A phenylalanine on a target helix marks this site, with valines and leucines around it and acidic side chains toward the rim. The target is a signal transduction protein from Halobacteriales, possibly just one domain of it, and the binder is a helical minibinder of 72 residues. Structures and outcomes are all computed, not measured, and reflect how a structure prediction model rates each variant's interface.

Target sequence: MEIKNIPVARLMTQDLVTVSPETSLVEAGEVLLDRDIGSVVVVDSSGKLVGILTSTDFVNIVTNDLATADATVAEFMTESVVTVGAEATIRDAAATMIADDIEHLPVEKQDGSVAGMLSTTDLTAHLAYLES

Starting binder: SPFSPGESRRVMKEILRKIIRIVVLLRRDEDNDDEIIELLAELFEIARDNPAIRESIMKLIDALIAMFKKKR

Co-folded model of the target and the binder:
């Protein structure tokens, strides 16, 4: 199988970091810091992807003085998330990441549940070492 | 040598992490004023050292200082 035709499911991280829409912004901020990551995927109780919260969302929160003690992820998350299907190729995923200038791409199953996350680091590491 | 969006991205990551930490500390009901002040000073140093983004960082620092004052 050519490297560019490898399914995303083979390279994706399945142990991805998620939060719920009801998670507090404080707790989500702690997750971002503790895991040293720039974004978290938001899933509902059925595991369906419903949003993404990023470090840059905290900039908007600060500049608009919107955060309260009870503020939740749902209030500030982005609901229009760019994703790729688990059956897609790494060529298609890479094209999407370049076109939208993104470094982390959630992977969805056909039922809308989250299967994993693909990063530019994952793609680069695979190509550098030719792992399969 | 020609670059580098990578250097800008690294600086922005550092800024974002400090902003998140300040927001987290401000919303905790704990005595953490010294850490918040230190983080604000670090953001100011980044602004001073990075003229291209200085105005944007200073606006964020002003907003964070305003939030810090409201905590009291």
């Amino acid at each position: 199988m050519e490297i560019k035709n490898i399914p995303v499911a083979r390279l994706m991280t399945q142990d991805l970091v998620t939060v719920s829409p009801e998670t507090s912004l404080v707790e989500a901020g702690e997750v971002l810091l503790d895991r040293d990551i720039g974004s978290v995927v938001v899933v509902d109780s059925s595991g369906k992807l419903v949003g993404i919260l990023t470090s840059t969302d905290f900039v908007n929160i600060v500049t608009n003085d919107l955060a309260t003690a009870d503020a939740t992820v749902a209030e500030f998350m982005t609901e229009s998330v760019v994703t790729v299907g688990a059956e897609a190729t790494i060529r298609d995923a890479a094209a999407t990441m370049i076109a939208d200038d993104i470094e982390h791409l959630p992977v969805e199953k056909q039922d809308g549940s989250v299967a994993g996350m693909l990063s530019t680091t994952d793609l680069t590491a695979h190509l550098a070492y030719l792992e399969s | 040598s020609p670059f580098s969006p990578g250097e800008s991205r690294r600086v922005m990551k550092e800024i974002l992490r400090k902003i998140i930490r300040i927001v987290v500390l401000l919303r905790r009901d704990e005595d953490n004023d010294d850490e918040i002040i230190e983080l604000l000073a670090e953001l100011f140093e980044i602004a001073r050292d990075n003229p291209a983004i200085r105005e944007s960082i200073m606006k964020l620092i002003d907003a964070l200082i305003a939030m810090f004052k409201k905590k009291r």

The phenylalanine is the target's F58, and the binder's first helix lays I20 and V23 against it. The binder's third helix covers the target's V59 and V62, while basic binder residues pair with the target's E30, D36, D65 and E103. Each step makes replacements in the incumbent, the best design so far, and is compared with it.

## Step 1: I19T/L60I

The double replacement I19T/L60I ranks lower than the starting design. Binder I19 only grazes the target's F58, V59 and V62; the threonine settles against V59, which position 60 touches as either leucine or isoleucine. Small shifts elsewhere both add and remove contacts. A hydroxyl among nonpolar groups or a β-branched residue in the third helix could be the cost, but the two cannot be separated.

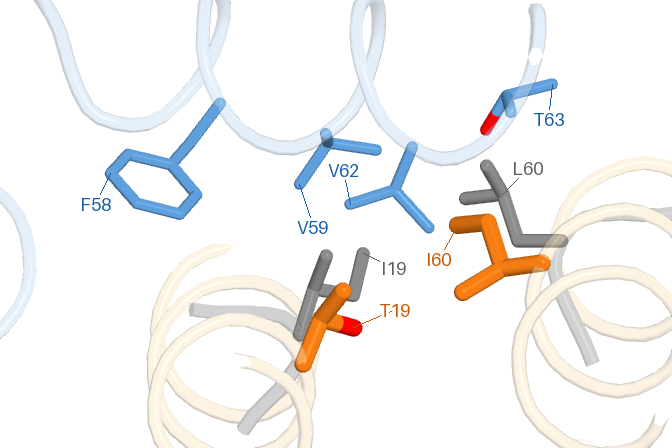
I19T and L60I near target F58, V59, V62 and T63, with old side chains gray, new ones orange and target residues blue. In every panel, a dashed line is a polar contact in that particular model; the discussion ignores those that don't recur across predictions.

## Step 2: V24Q/R27Y

V24Q/R27Y is predicted to diminish binding sharply. In the incumbent, V24 lies against the target's G29 and E30, and R27 reaches V26, T68 and A69, hydrogen-bonding to the T68 backbone. The model cannot place the variant with confidence, so there are no new contacts to read, and either replacement could be responsible.

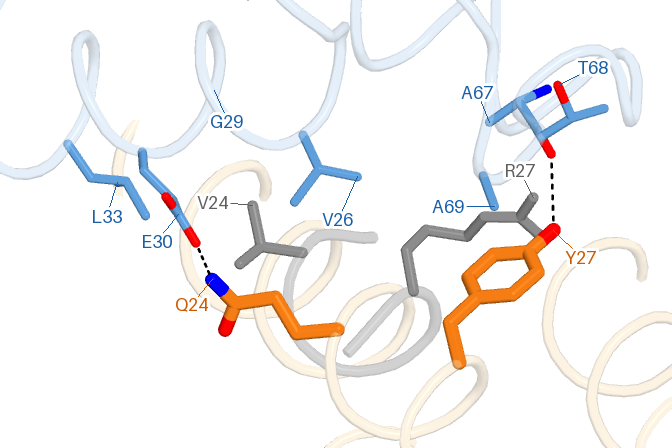
V24Q and R27Y, with target V26, G29, E30, L33 and T68.

## Step 3: R21L

With R21L, the ranking hardly moves. The arginine brushes the target's L33, whereas the leucine packs against it, and binder L60 picks up target T63. An extra nonpolar contact here evidently earns little, and the starting design stays.

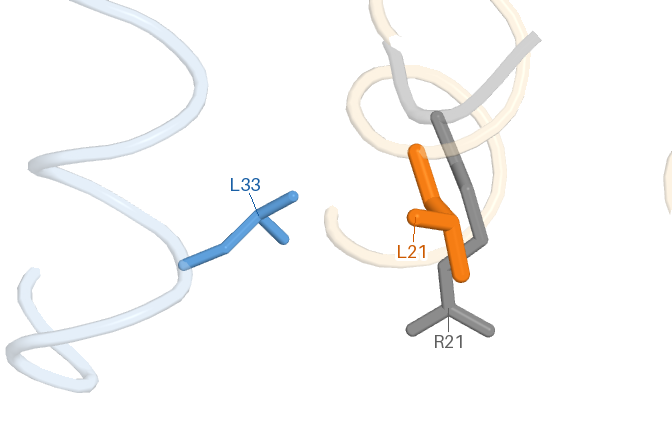
R21L beside target L33.

## Step 4: R17L

The predicted effect of R17L is strongly negative. Binder R17 lies along the target's L33, hydrogen-bonds to that residue's backbone and forms a salt bridge with D36. Leucine could supply only the packing, and the variant has no reliable pose. I infer that the arginine's polar contacts help fix the helix in place.

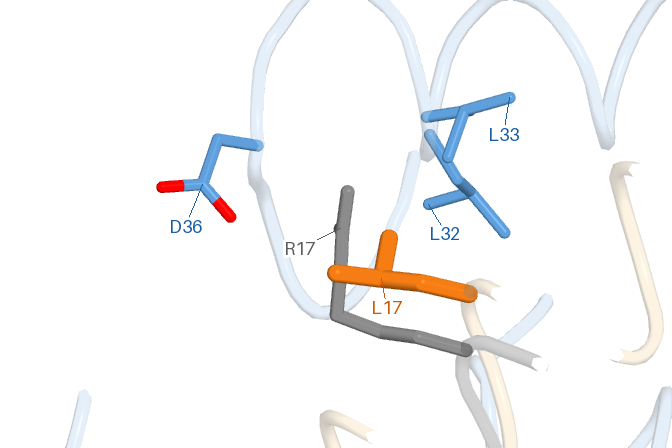
R17L with target L32, L33 and D36.

## Step 5: A63T

A63T makes the design less likely to bind, by the model. Alanine and threonine both rest on the target's V62, so the larger residue finds no new partner, and binder R27 loses its packing against T68. The third helix may sit too close here to take a branched side chain comfortably.

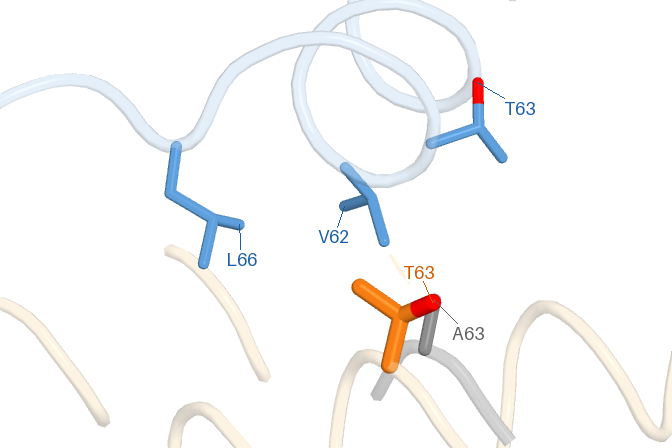
A63T near target V62, T63 and L66.

## Step 6: V24H

V24H ranks far lower. The valine faces the target's G29, where the absence of a side chain lets a small nonpolar group approach the backbone. No convincing pose emerges with histidine, which is probably too bulky and polar for that spot. Changing position 24 is thus enough for a loss like that of step 2, leaving the tyrosine's effect there unknown.

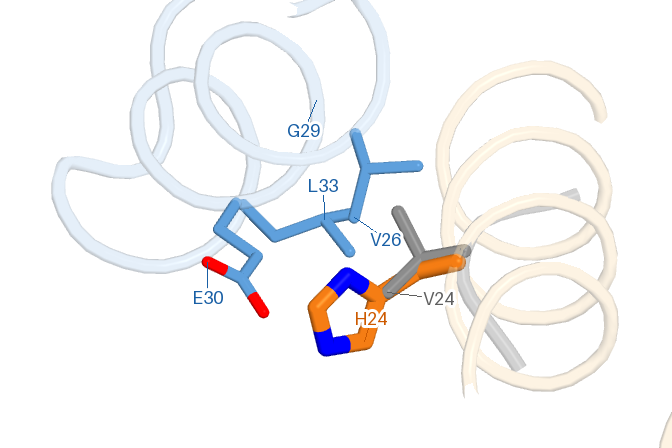
V24H, with the variant laid onto the earlier design's pose, near target V26, G29, E30 and L33.

## Step 7: R27E

R27E is predicted to boost binding, and becomes the incumbent. The glutamate keeps the arginine's packing on the target's V26 and T68, gives up A69, and makes its own hydrogen bond to T68. Adding negative charge against an acidic target is not an obvious gain, but the immediate partners are uncharged. Perhaps a shorter side chain simply fits better.

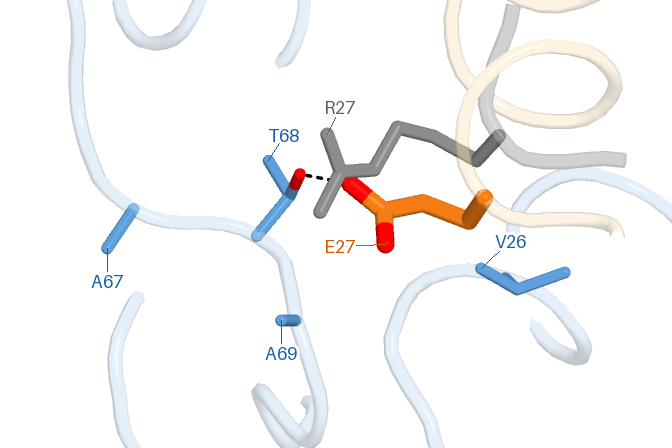
R27E among target V26, A67, T68 and A69.

## Step 8: I20V/E27I

The pair I20V/E27I ranks about level with the incumbent. Valine at 20 retains the target's G29, L33, S55 and F58 but no longer reaches L32. Isoleucine at 27 trades the T68 contacts for packing on A67 and A69, while keeping V26. Both replacements seem tolerated, although opposing effects could cancel, and neither is kept.

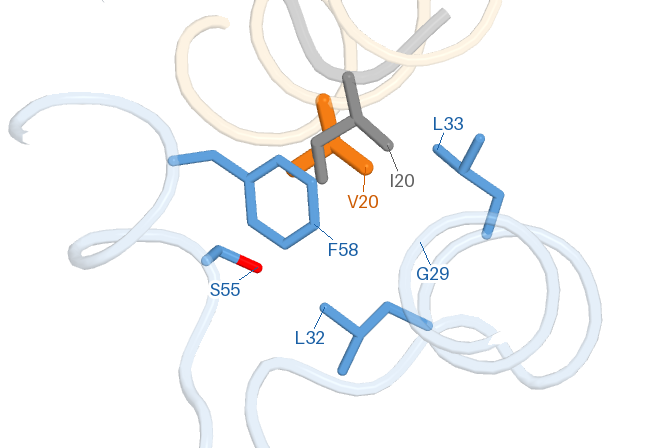
I20V with target G29, L32, L33, S55 and F58.

## Step 9: E27I

On its own, E27I leaves predicted binding essentially unchanged. The hydrogen bond to the target's T68 goes, and the isoleucine lies against V26, A67, T68 and A69. That bond therefore looks dispensable, which fits the idea that both residues profit from being shorter than arginine. Comparison with step 8 also suggests that I20V costs little. E27 stays.

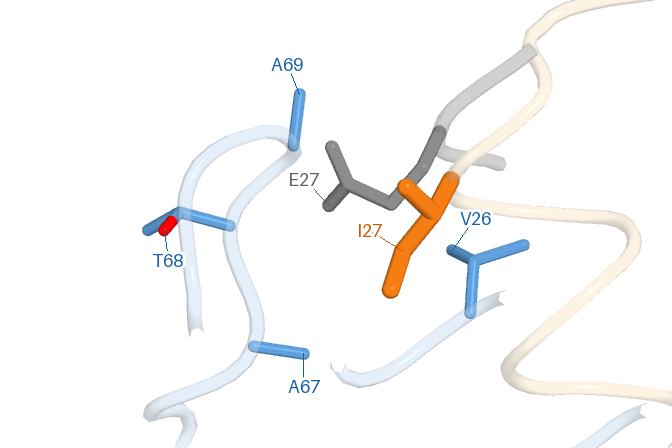
E27I among target V26, A67, T68 and A69.

## Step 10: V24S

For V24S, the predicted effect is large and negative. In the current incumbent the valine touches the target's V26 as well as G29 and E30; with serine, the model loses confidence in the pose. Serine is small, so excess bulk cannot explain every loss here. The likelier common requirement is a nonpolar group of about valine's size.

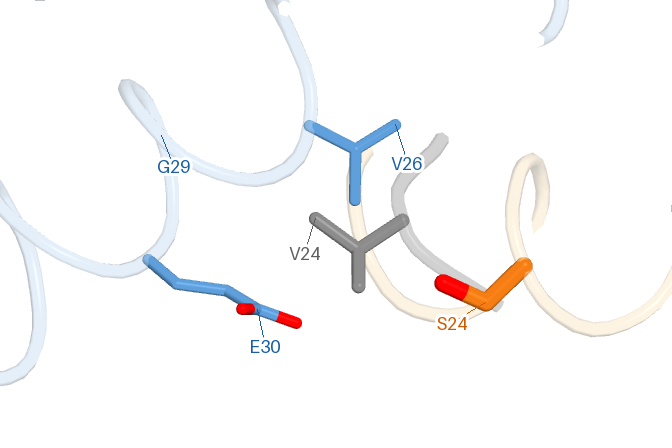
V24S facing target V26, G29 and E30.

## Step 11: R21Q/L60A

Together, R21Q/L60A make binding much less likely, by the model. Binder R21 now rests on the target's L33, while L60 only skims V59, V62 and T63, and the variant cannot be placed reliably. Those modest contacts do not explain so large a drop. Leucine was tolerated at 21, which casts some suspicion on L60A, but neither replacement is tested alone.

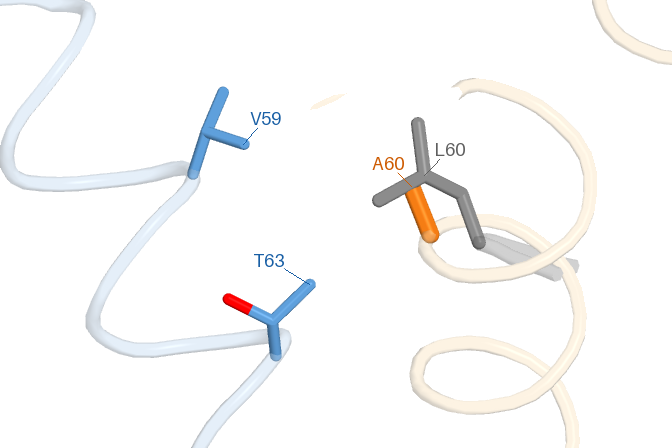
L60A near target V59 and T63.

## Step 12: L16W

L16W drops far down the ranking. The leucine packs on the target's S55; tryptophan keeps that contact and extends to V59, but binder I19 loses touch with F58. The large ring may prop the first helix away from the hydrophobic centre, costing more than its added contact returns.

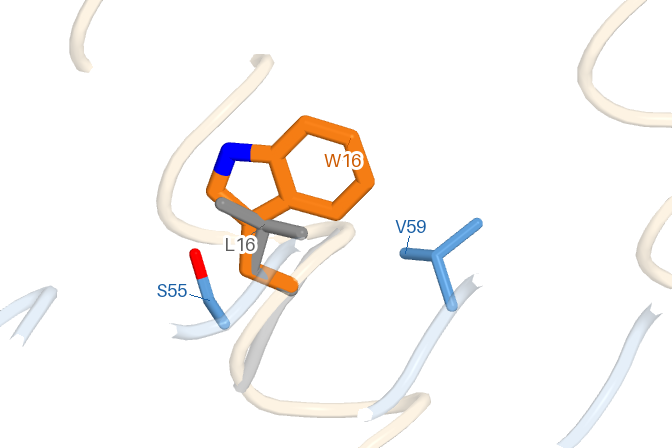
L16W with target S55 and V59, the old binder laid onto the new pose.

## Step 13: I19V/A63M

The model predicts much weaker binding for I19V/A63M. Position 19 shifts from the target's F58 to V59, and position 63 from V62 to T63. Both residues leave central partners, suggesting that the helices are seated differently. Trouble from a larger residue at 63 would agree with step 5, though the shortened 19 may contribute.

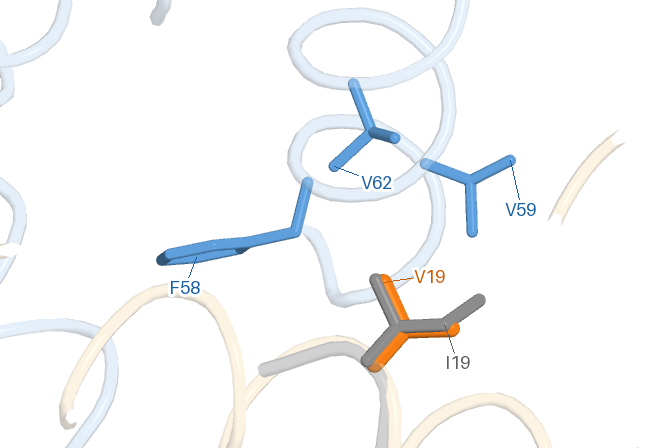
I19V near target F58, V59 and V62.

## Step 14: L16K/R28K

L16K/R28K ranks higher and is carried forward. Lysine at 16 preserves the packing on the target's S55 and adds a hydrogen bond to T56, while lysine at 28, in a binder loop, keeps the salt bridge to E30. Binder I19 also gains contact with V59. A slim, flexible chain with a polar tip plausibly suits this serine and threonine patch, but the credit belongs to the pair.

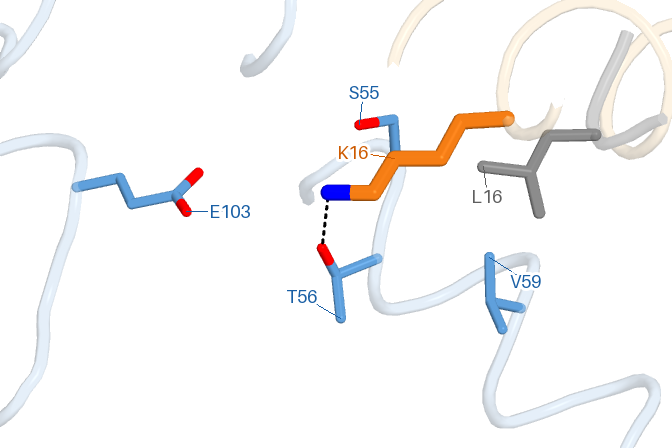
L16K with target S55, T56, V59 and E103.

## Step 15: V23E

V23E is predicted to diminish binding severely. The valine sits on the target's F58, and the glutamate variant yields no trustworthy pose. A carboxylate pressed against an aromatic ring would shed water without gaining a charged partner, which is the likely penalty.

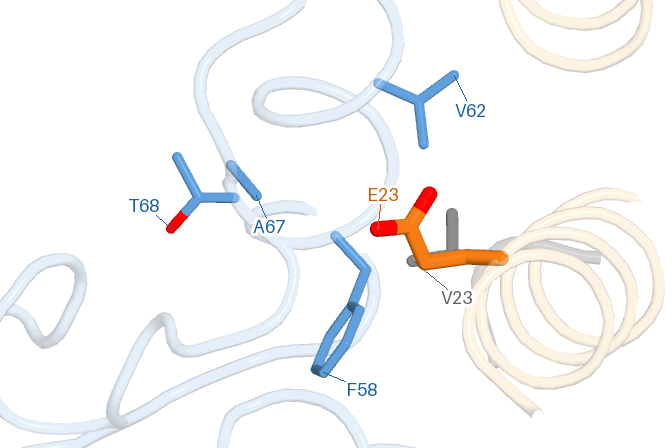
V23E near target F58, V62, A67 and T68.

## Step 16: K13W/A63E

The combination K13W/A63E ranks well below the incumbent. Tryptophan exchanges the lysine's salt bridge to the target's D36 for a hydrogen bond, and spreads over D36, I37, G38 and S55. Glutamate at 63 still touches V62. The broader contact surface does not rescue the pair, which removes a positive charge and adds a negative one against an acidic target.

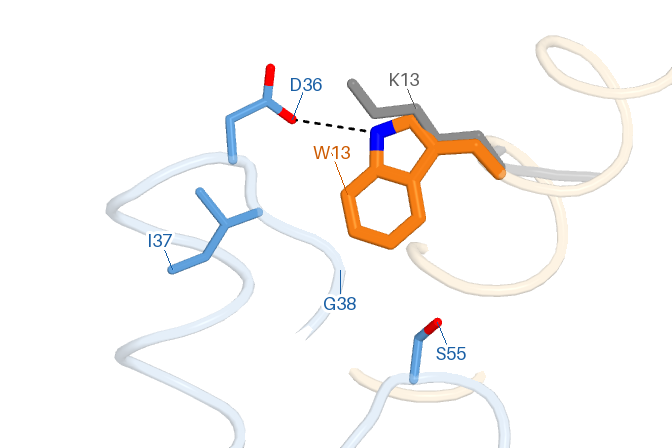
K13W with target D36, I37, G38 and S55.

## Step 17: A63E

Taken alone, A63E also has a strongly negative predicted effect. The glutamate packs on the target's V62, as alanine did, but brings its charge close to D65. Repulsion probably adds to the crowding suspected with threonine and methionine. This replacement could account for step 16 by itself, so K13W remains unjudged.

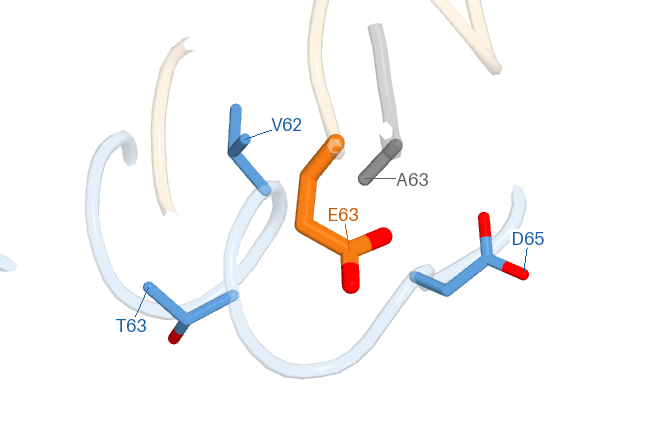
A63E near target V62, T63 and D65.

## Step 18: K70R

K70R makes no appreciable difference to the ranking. Either side chain forms a salt bridge with the target's D65, suggesting that the charge matters more than the shape of the group carrying it. The incumbent keeps its lysine.

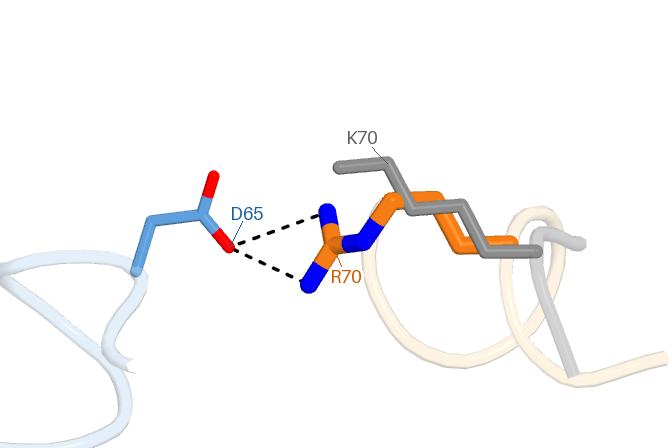
K70R beside target D65.

## Step 19: R17Q

By the model, R17Q is far less likely to bind. Glutamine still packs on the target's L33 and hydrogen-bonds to D36, but the salt bridge and the bond to the L33 backbone are gone. Together with R17L, this suggests that neither packing nor neutral polarity substitutes for arginine's reach and charge.

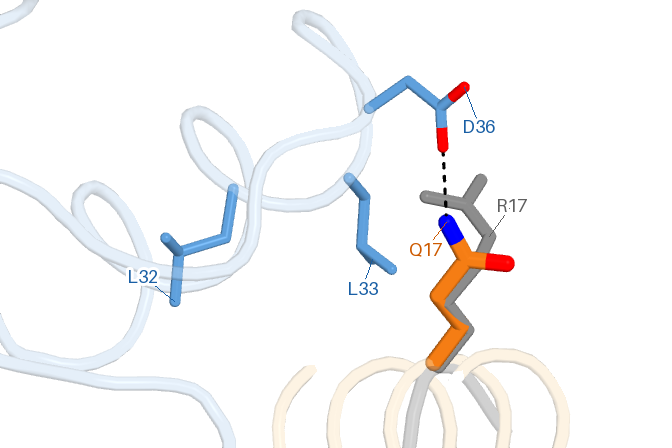
R17Q with target L32, L33 and D36.

## What the target wants

The best design carries L16K/R27E/R28K, ranks far higher than the start and has a confidently predicted interface.

Final binder: SPFSPGESRRVMKEIKRKIIRIVVLLEKDEDNDDEIIELLAELFEIARDNPAIRESIMKLIDALIAMFKKKR

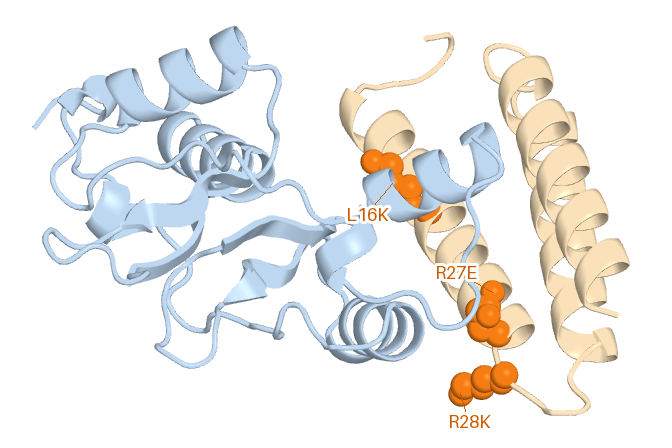
The whole final complex, with the target pale blue, the binder pale orange and side chains that differ from the start as orange spheres.

The predictions favor a nonpolar core on the binder's first helix: isoleucine or valine at 20, spanning the target's G29, L33 and F58, valine at 23 on F58, and valine at 24 over G29. On the third helix they favor alanine at 63, which covers the target's V62 alongside L64 and M67. Binder I19 and L60 are best left alone, although their replacements were only tried in pairs.

Around that core, the clearest preference is for arginine at 17, engaging both the target's D36 and the L33 backbone. Basic residues at binder positions 13, 28 and 70 meet the target's D36, E30 and D65, and lysine at 16, introduced together with K28, reaches T56. Position 27 does better with glutamate or isoleucine than with arginine, while 21 accepts arginine or leucine.

The model disfavors polar residues at 24, a negative charge at 23, tryptophan at 16, leucine or glutamine at 17, and larger side chains at 63, especially an acidic one beside the target's D65.